Replacing residues in a minibinder for a Roseobacter litoralis regulator

The binder covers a mostly helical surface of an HTH-type transcriptional regulator from Roseobacter litoralis. One stretch of that surface is rich in acidic side chains, while another mixes hydrophobic, polar and basic ones.

Target sequence: MICVWRARSSVFMAPPYAQDTPAMDLSDFQFLRAIDFIEDNLTRDIPLAEMARAVDVPPQRLADGFAAETGCSIDSFRAERRVGIVQQLLRSAGRDMTTGQIAPKVGFADTAALDAVFRAHLGVSVNNYRAGRLG

Starting binder, 66 residues: MTEEELKELKREIRHSGEFNKKSVQAILKKHGISEEKINEILEFLQFRIHGVLNAIDVIYLEEQNQ

The two are predicted to dock like this:
């Protein structure tokens, strides 16, 4: 589950005569607001309607435009970001944290929820990944 | 640091990273690099931006455990 950010036109680098975004795209400003909102609330399960209100874009346009820009859904993006934080913790200071301590800090309800997403992203459980780091 | 300082720090890094990706994209396009190869390079840059953000989150989480 890897987001692949696509090359795109932007307000900073608009192609000739492409002054408006296509009907399904987000403007650069709208996309940055969406990313900022998601990152500020990374550990929370925010309904699409609430996100859409925060960035002042209809819900379906936000969902479709985000996927067009990032190559993945908002939910997949959040999962990838949370897993990345867990990976970093396990390689560094997370040696002193139990998986049960880590899960809620990155927005997972419990160890099982974290393991499900971790396996989907990396193909191994948190414990198996950790075992490769405990020397 | 405070949670608000963390959010601001991360936002500054994200926005700087977006600007840098756009600059790199323009340079690569000017030199005739294919869109497929440009996307591969931008994906690498995005991965590095996320790496920095992850490290900052870990620093913050360590402070909360003291």
């Amino acid at each position: 589950m890897i987001c692949v950010w696509r090359a795109r036109s932007s307000v900073f680098m608009a192609p000739p005569y492409a002054q408006d975004t296509p009907a399904m795209d987000l403007s650069d400003f709208q996309f940055l607001r969406a990313i900022d909102f998601i990152e500020d609330n990374l550990t929370r399960d925010i309904p699409l309607a609430e996100m859409a209100r925060a960035v002042d874009v209809p819900p379906q346009r936000l969902a479709d435009g985000f996927a067009a820009e990032t190559g993945c859904s908002i939910d997949s993006f959040r999962a990838e970001r949370r897993v990345g934080i867990v990976q970093q913790l396990l390689r560094s200071a997370g040696r002193d944290m139990t998986t049960g301590q880590i899960a809620p800090k990155v927005g997972f309800a419990d160890t099982a929820a974290l393991d499900a997403v971790f396996r989907a992203h990396l193909g191994v459980s948190v414990n198996n990944y950790r075992a490769g780091r405990l020397g | 640091m405070t949670e608000e300082e963390l959010k601001e720090l991360k936002r500054e890094i994200r926005h700087s990273g977006e600007f840098n990706k756009k600059s790199v994209q323009a340079i690569l396009k000017k030199h005739g690099i294919s869109e497929e190869k440009i996307n591969e390079i931008l994906e690498f840059l995005q991965f590095r931006i996320h790496g920095v953000l992850n490290a900052i989150d870990v620093i913050y989480l360590e402070e909360q455990n003291q």

All structures and binding effects described here are computed, not measured. Each design is compared with the baseline, the best design so far. Replacements are always in the binder.

Problem. Glu18, in a binder loop, rests against target Leu32. What happens with Glu18 to Asp?

Solution. The replacement is computed to be strongly unfavorable. No reliable pose emerges, so the cause is uncertain, although Asp has a shorter reach than Glu.

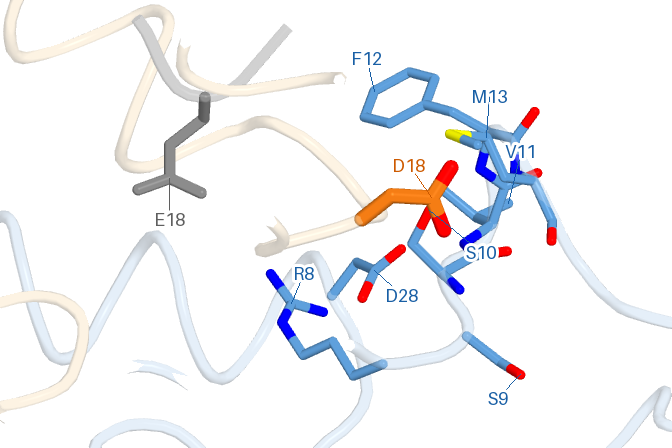
Glu18 to Asp, laid onto the earlier pose near target Arg8, Phe12 and Asp28, with the old side chain gray, the new one orange and target residues blue. The close-ups each come from a single predicted structure, whose polar contacts are dashed; the description keeps to bonds found in a majority of the models.

Problem. Arg14, in the binder's first helix, touches target Glu39 and forms a salt bridge with Asp36. How does Arg14 to His fare?

Solution. It comes out behind in the prediction. His14 lies against target Ile35 instead. Short and mostly neutral, it probably suits this acidic patch less well, despite a new salt bridge between binder Asp57 and target Arg81.

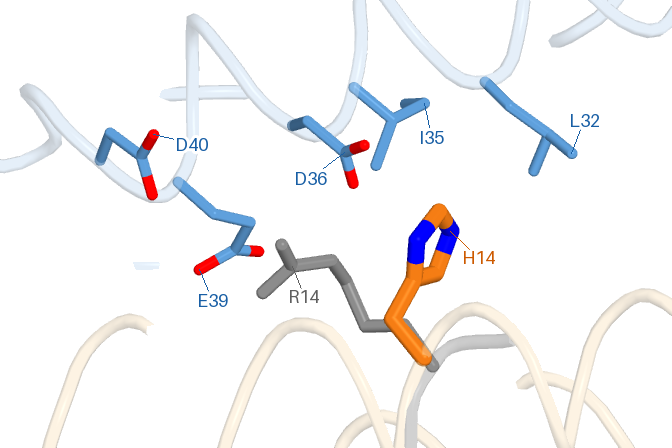
Arg14 to His, with target Ile35, Asp36, Glu39 and Asp40.

Problem. Arg48, in a binder loop, has no lasting contact with the target. What does Arg48 to Gly do?

Solution. It is computed to be strongly favorable and becomes the baseline. Gly48 makes no steady contact either, but the pose shifts. Binder Lys7 gains a hydrogen bond to the backbone of target Asp40, Phe44 meets target Gln88, and Glu62 hydrogen-bonds to target Ser92. Binder Lys10 leaves the like-charged target Arg81, and Glu18 and Gln46 lose their contacts. Glycine's backbone freedom may let the helices settle better.

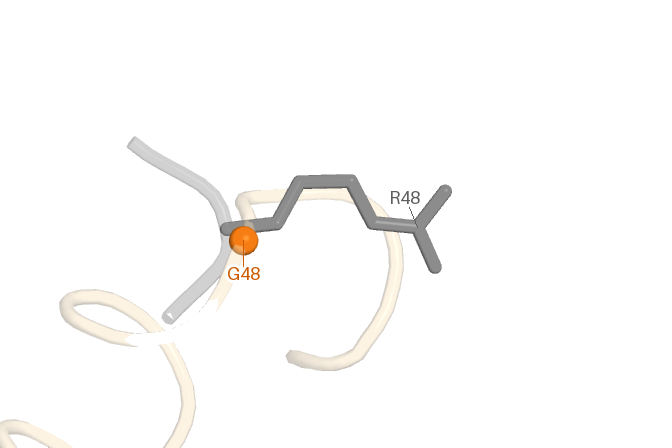
Arg48 to Gly, with no target residue near enough to be drawn.

Problem. Arg11, in the first helix, touches target Asp36 and pairs with Asp40, while Asn65 touches target Met97. What follows from Arg11 to Phe together with Asn65 to Arg?

Solution. The pair comes out far behind in the prediction. The new residues still touch Asp36 and Met97, but the salt bridge and Lys7's hydrogen bond disappear. Removing a positive charge beside acids is a plausible cause, though neither replacement is tested alone.

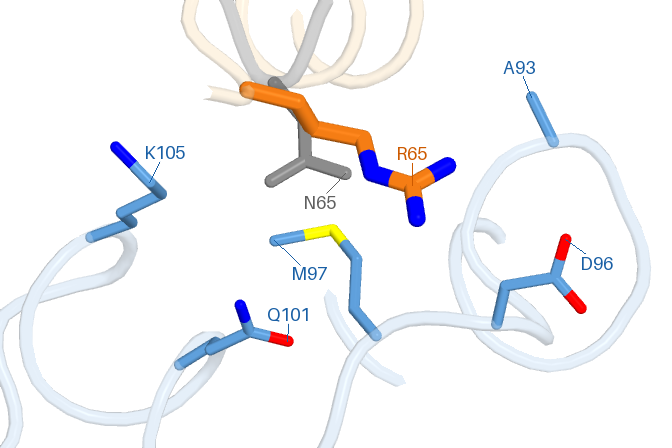
Asn65 to Arg, with target Asp96, Met97 and Lys105.

Problem. Glu62, in the fourth helix, hydrogen-bonds to target Ser92 and the backbone of Gly94. What is the effect of Glu62 to Ile?

Solution. The change is computed to be favorable, and Ile62 joins the baseline. It sits against target Leu89, Ala93 and Gly94. Covering this nonpolar patch appears to be worth more than the lost hydrogen bonds.

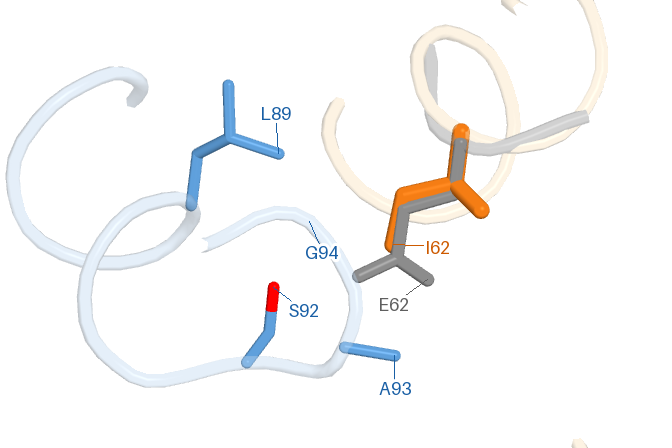
Glu62 to Ile, with target Leu89, Ser92, Ala93 and Gly94.

Problem. Lys7, in the first helix, hydrogen-bonds to the backbone of target Asp40, and Asp57, in the fourth, touches target Ile85. How do Lys7 to Pro and Asp57 to Trp fare together?

Solution. This design comes out well behind in the prediction. Pro7 only grazes Asp40, while Trp57 reaches target Leu42 and Thr43 as well as Ile85. Proline may disturb the helix besides losing the bond, or tryptophan may be too bulky. Their effects cannot be separated.

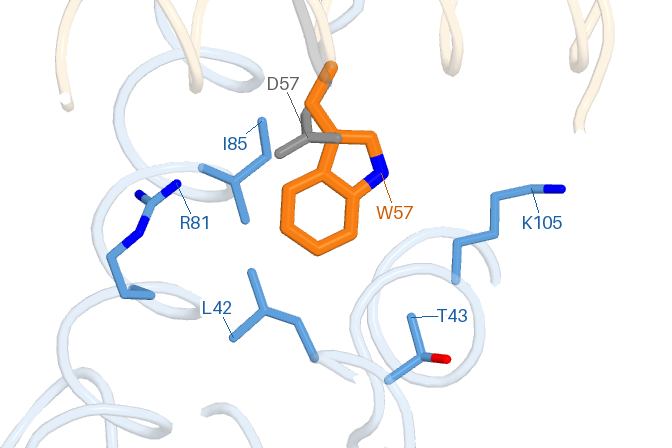
Asp57 to Trp, with target Leu42, Thr43 and Ile85.

Problem. Asn54, in the fourth helix, hydrogen-bonds to target Arg81 and Gln88 and lies against Gly84 and Ile85. What does Asn54 to Ser do?

Solution. The prediction is about level, and the baseline stays. Ser54 keeps the Arg81 bond and the Ile85 contact. The backbone of binder Gly51 and Ala55 now bonds to Gln88, which may compensate for the smaller side chain.

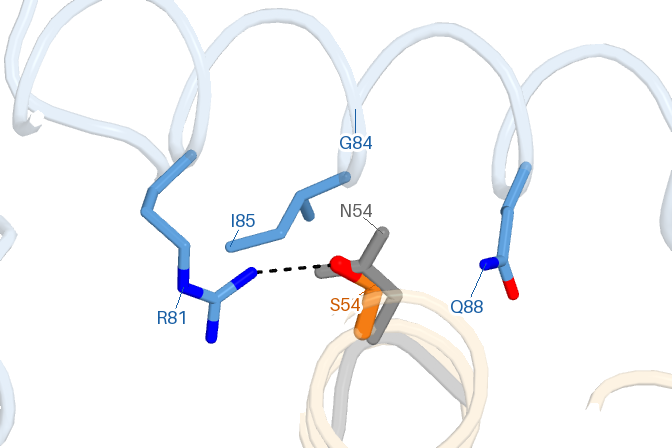
Asn54 to Ser, with target Arg81, Gly84, Ile85 and Gln88.

Problem. His15, in the first helix, touches target Leu32 and hydrogen-bonds to Asp36. What happens with His15 to Tyr?

Solution. It is computed to be strongly unfavorable. Tyr15 keeps those contacts and adds a bond to the Leu32 backbone, but binder Lys7 loses its hydrogen bond and Arg14 no longer presses against Asp36. The larger ring may push its neighbors out of place.

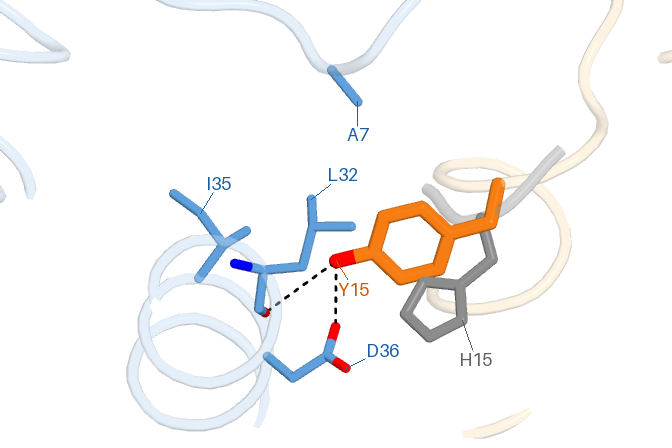
His15 to Tyr, with target Leu32, Ile35 and Asp36.

Problem. Arg14 now forms salt bridges with target Asp36 and Asp40, and Ile62 covers target Leu89, Ala93 and Gly94. What comes of Arg14 to Glu with Ile62 to Met?

Solution. The design falls far behind in the prediction, and its placement on the target is uncertain. Repulsion between Glu14 and the target's acids is a likely cause, consistent with the histidine result, but Met62 may contribute.

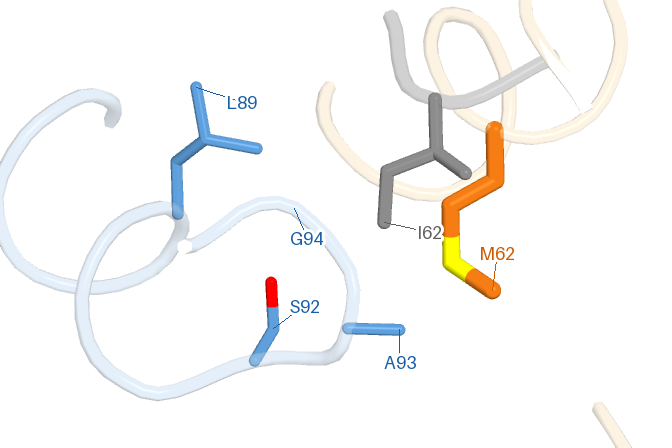
Ile62 to Met, laid onto the earlier pose near target Leu89, Ala93 and Gly94.

Problem. Phe44, in the third helix, touches target Gln88, and Leu61, in the fourth, touches target Lys105. How do Phe44 to Tyr and Leu61 to Phe fare together?

Solution. The combination is computed to be unfavorable. Tyr44 stays on Gln88, and Phe61 adds target Ile85, Leu89 and Val106 to its neighbors. These contacts do not explain the decline, and either replacement could be responsible.

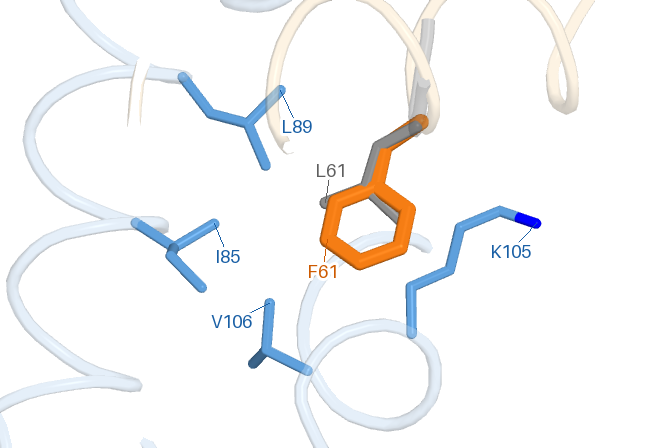
Leu61 to Phe, with target Ile85, Leu89, Lys105 and Val106.

Problem. Phe44 rests on target Gln88 and Asp57 on target Ile85. What follows from Phe44 to Trp with Asp57 to Glu?

Solution. The design comes out ahead in the prediction, and both replacements enter the baseline. Each keeps its partner, and the backbone of binder Gly51 gains a hydrogen bond to Gln88. A broader ring or a longer acidic side chain may fit more snugly, but neither can be credited alone.

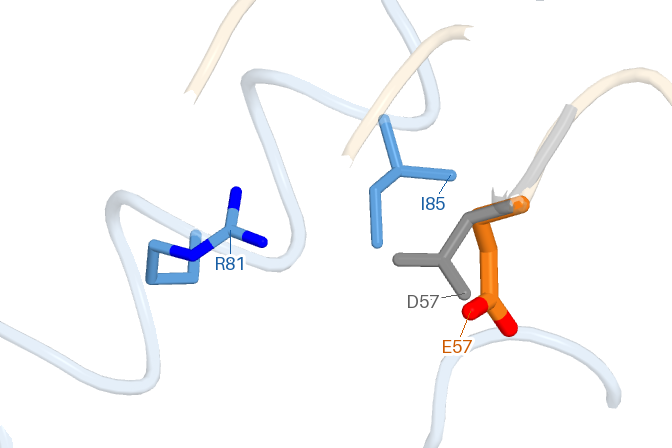
Asp57 to Glu, with target Arg81 and Ile85.

Problem. Val58, in the fourth helix, sits against target Gln88 and Leu89. What is the effect of Val58 to Phe?

Solution. It is computed to be highly unfavorable. Phe58 keeps only Leu89, and the pose shifts. Binder Lys7 loses its hydrogen bond, Arg11 its salt bridge with target Asp36, and His50 its contact with target Phe77. The ring is probably too large for the space.

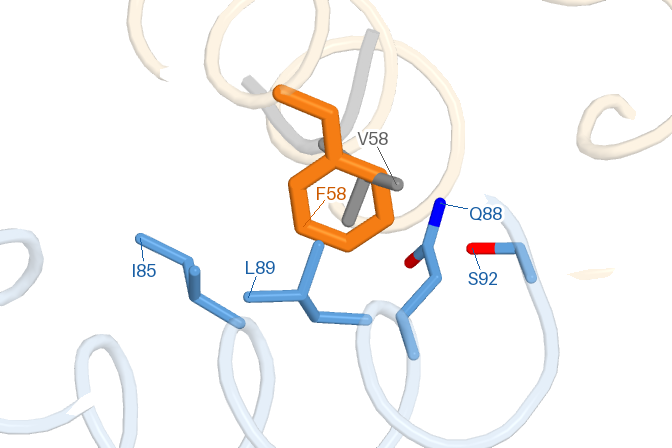
Val58 to Phe, with target Ile85, Gln88, Leu89 and Ser92.

Problem. Asn54 hydrogen-bonds to target Arg81 and Gln88 and touches Ile85. What about Asn54 to His?

Solution. This comes out far behind in the prediction. His54 keeps the bonds and adds packing against target Arg81 and Gly84, so lost contacts are not the explanation. Since serine is tolerated, the site may have room only for a small side chain.

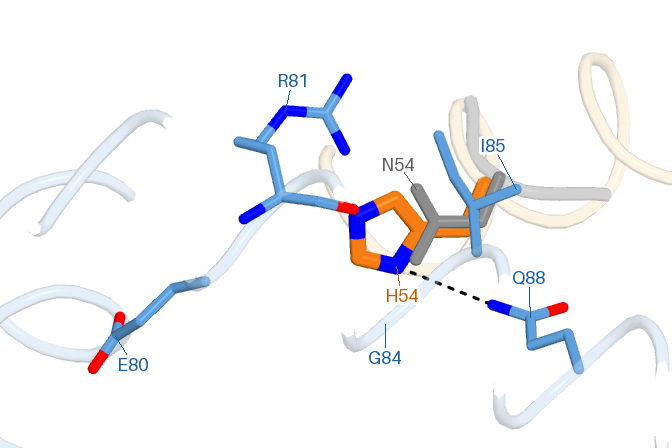
Asn54 to His, with target Arg81, Gly84, Ile85 and Gln88.

Problem. Ile62 lies on target Leu89, Ala93 and Gly94. How does Ile62 to Val compare?

Solution. It is computed to be roughly neutral, so Ile62 stays. Val62 retains only Ala93, and binder Arg11 loses its packing against target Asp36. A smaller branched hydrophobic residue seems sufficient here.

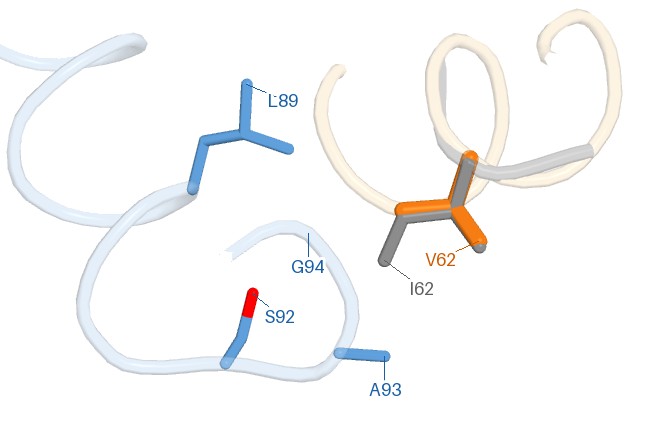
Ile62 to Val, with target Leu89, Ala93 and Gly94.

Problem. Leu61 leans on target Lys105. What does Leu61 to Ala do?

Solution. The design comes out behind in the prediction. Ala61 merely brushes target Leu89, Met97 and Lys105, and binder Lys7 loses its hydrogen bond. A methyl group is probably too short to fill this space.

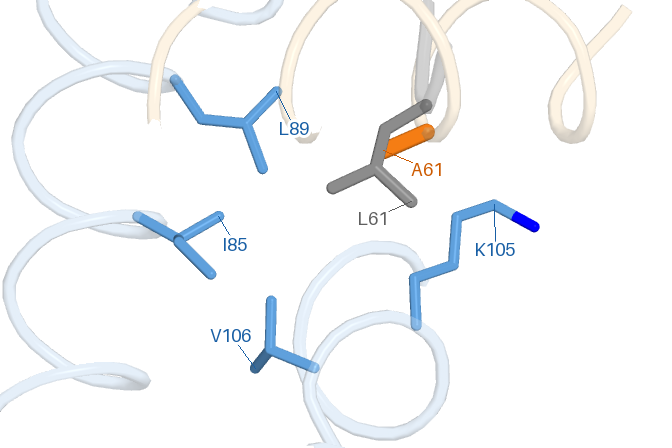
Leu61 to Ala, with target Ile85, Leu89, Lys105 and Val106.

Problem. Leu53, in the fourth helix, makes only faint contact with target Arg81. What happens with Leu53 to Phe?

Solution. It is computed to be strongly unfavorable. Phe53 reaches target Glu39, and binder Lys10 bonds to that residue's backbone. However, binder Lys7 and Gly51 lose their hydrogen bonds, and His15 its packing against target Asp36. The added bulk may unsettle both sides of the interface.

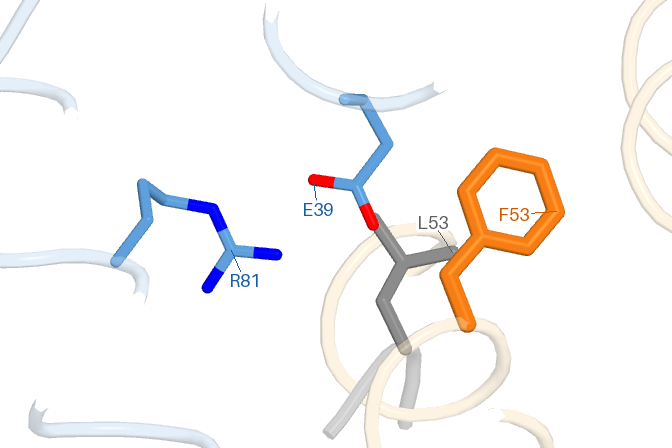
Leu53 to Phe, with target Glu39 and Arg81.

Problem. Gly51, in the fourth helix, hydrogen-bonds through its backbone to target Gln88. How does Gly51 to Ser fare?

Solution. The prediction is essentially unchanged, and Gly51 stays. Ser51 makes the same backbone bond, which presumably leaves a small side chain little to add.

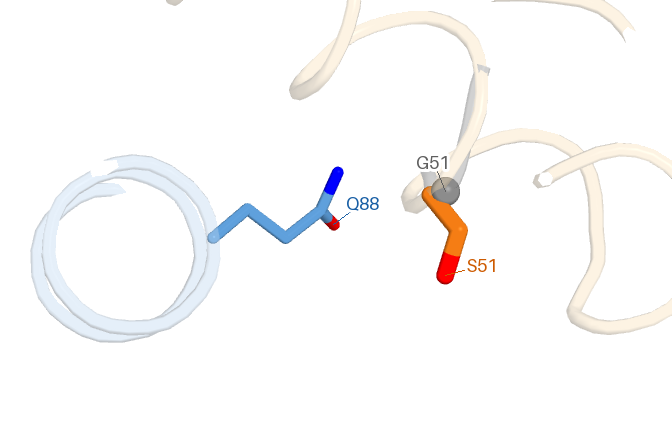
Gly51 to Ser, with target Gln88.

The best design carries Phe44 to Trp, Arg48 to Gly, Asp57 to Glu and Glu62 to Ile. It comes out far ahead of the starting binder in the prediction, with a confidently modelled interface.

Final sequence: MTEEELKELKREIRHSGEFNKKSVQAILKKHGISEEKINEILEWLQFGIHGVLNAIEVIYLIEQNQ

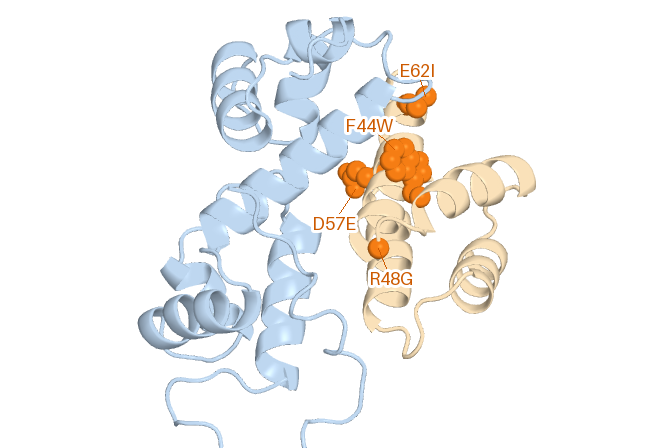
The final complex, with the target pale blue, the binder pale orange and the side chains that differ from the start as orange spheres.

Against the target's acidic stretch of Asp36, Glu39 and Asp40, the predictions favor positive charge and hydrogen bonding from the binder's first helix: Lys7, Arg11, Arg14 and His15. Support for Lys7 and Arg11 comes from their contacts and from paired replacements only.

Along target Arg81, Ile85, Gln88 and Leu89, they favor a closely fitting fourth helix. That means Gly or Ser at binder position 51, a small polar residue at 54, compact Val at 58, Leu over Ala at 61, and Ile or Val at 62 beside target Ala93. Trp44 and Glu57 are favored as a pair, and Gly48 is favored in the loop despite making no steady contact itself.

The predictions argue against removing the positive charge at binder position 14, shortening Glu18 (seen only in the starting design), and introducing larger rings at 15, 53, 54 or 58, even where those rings make new contacts.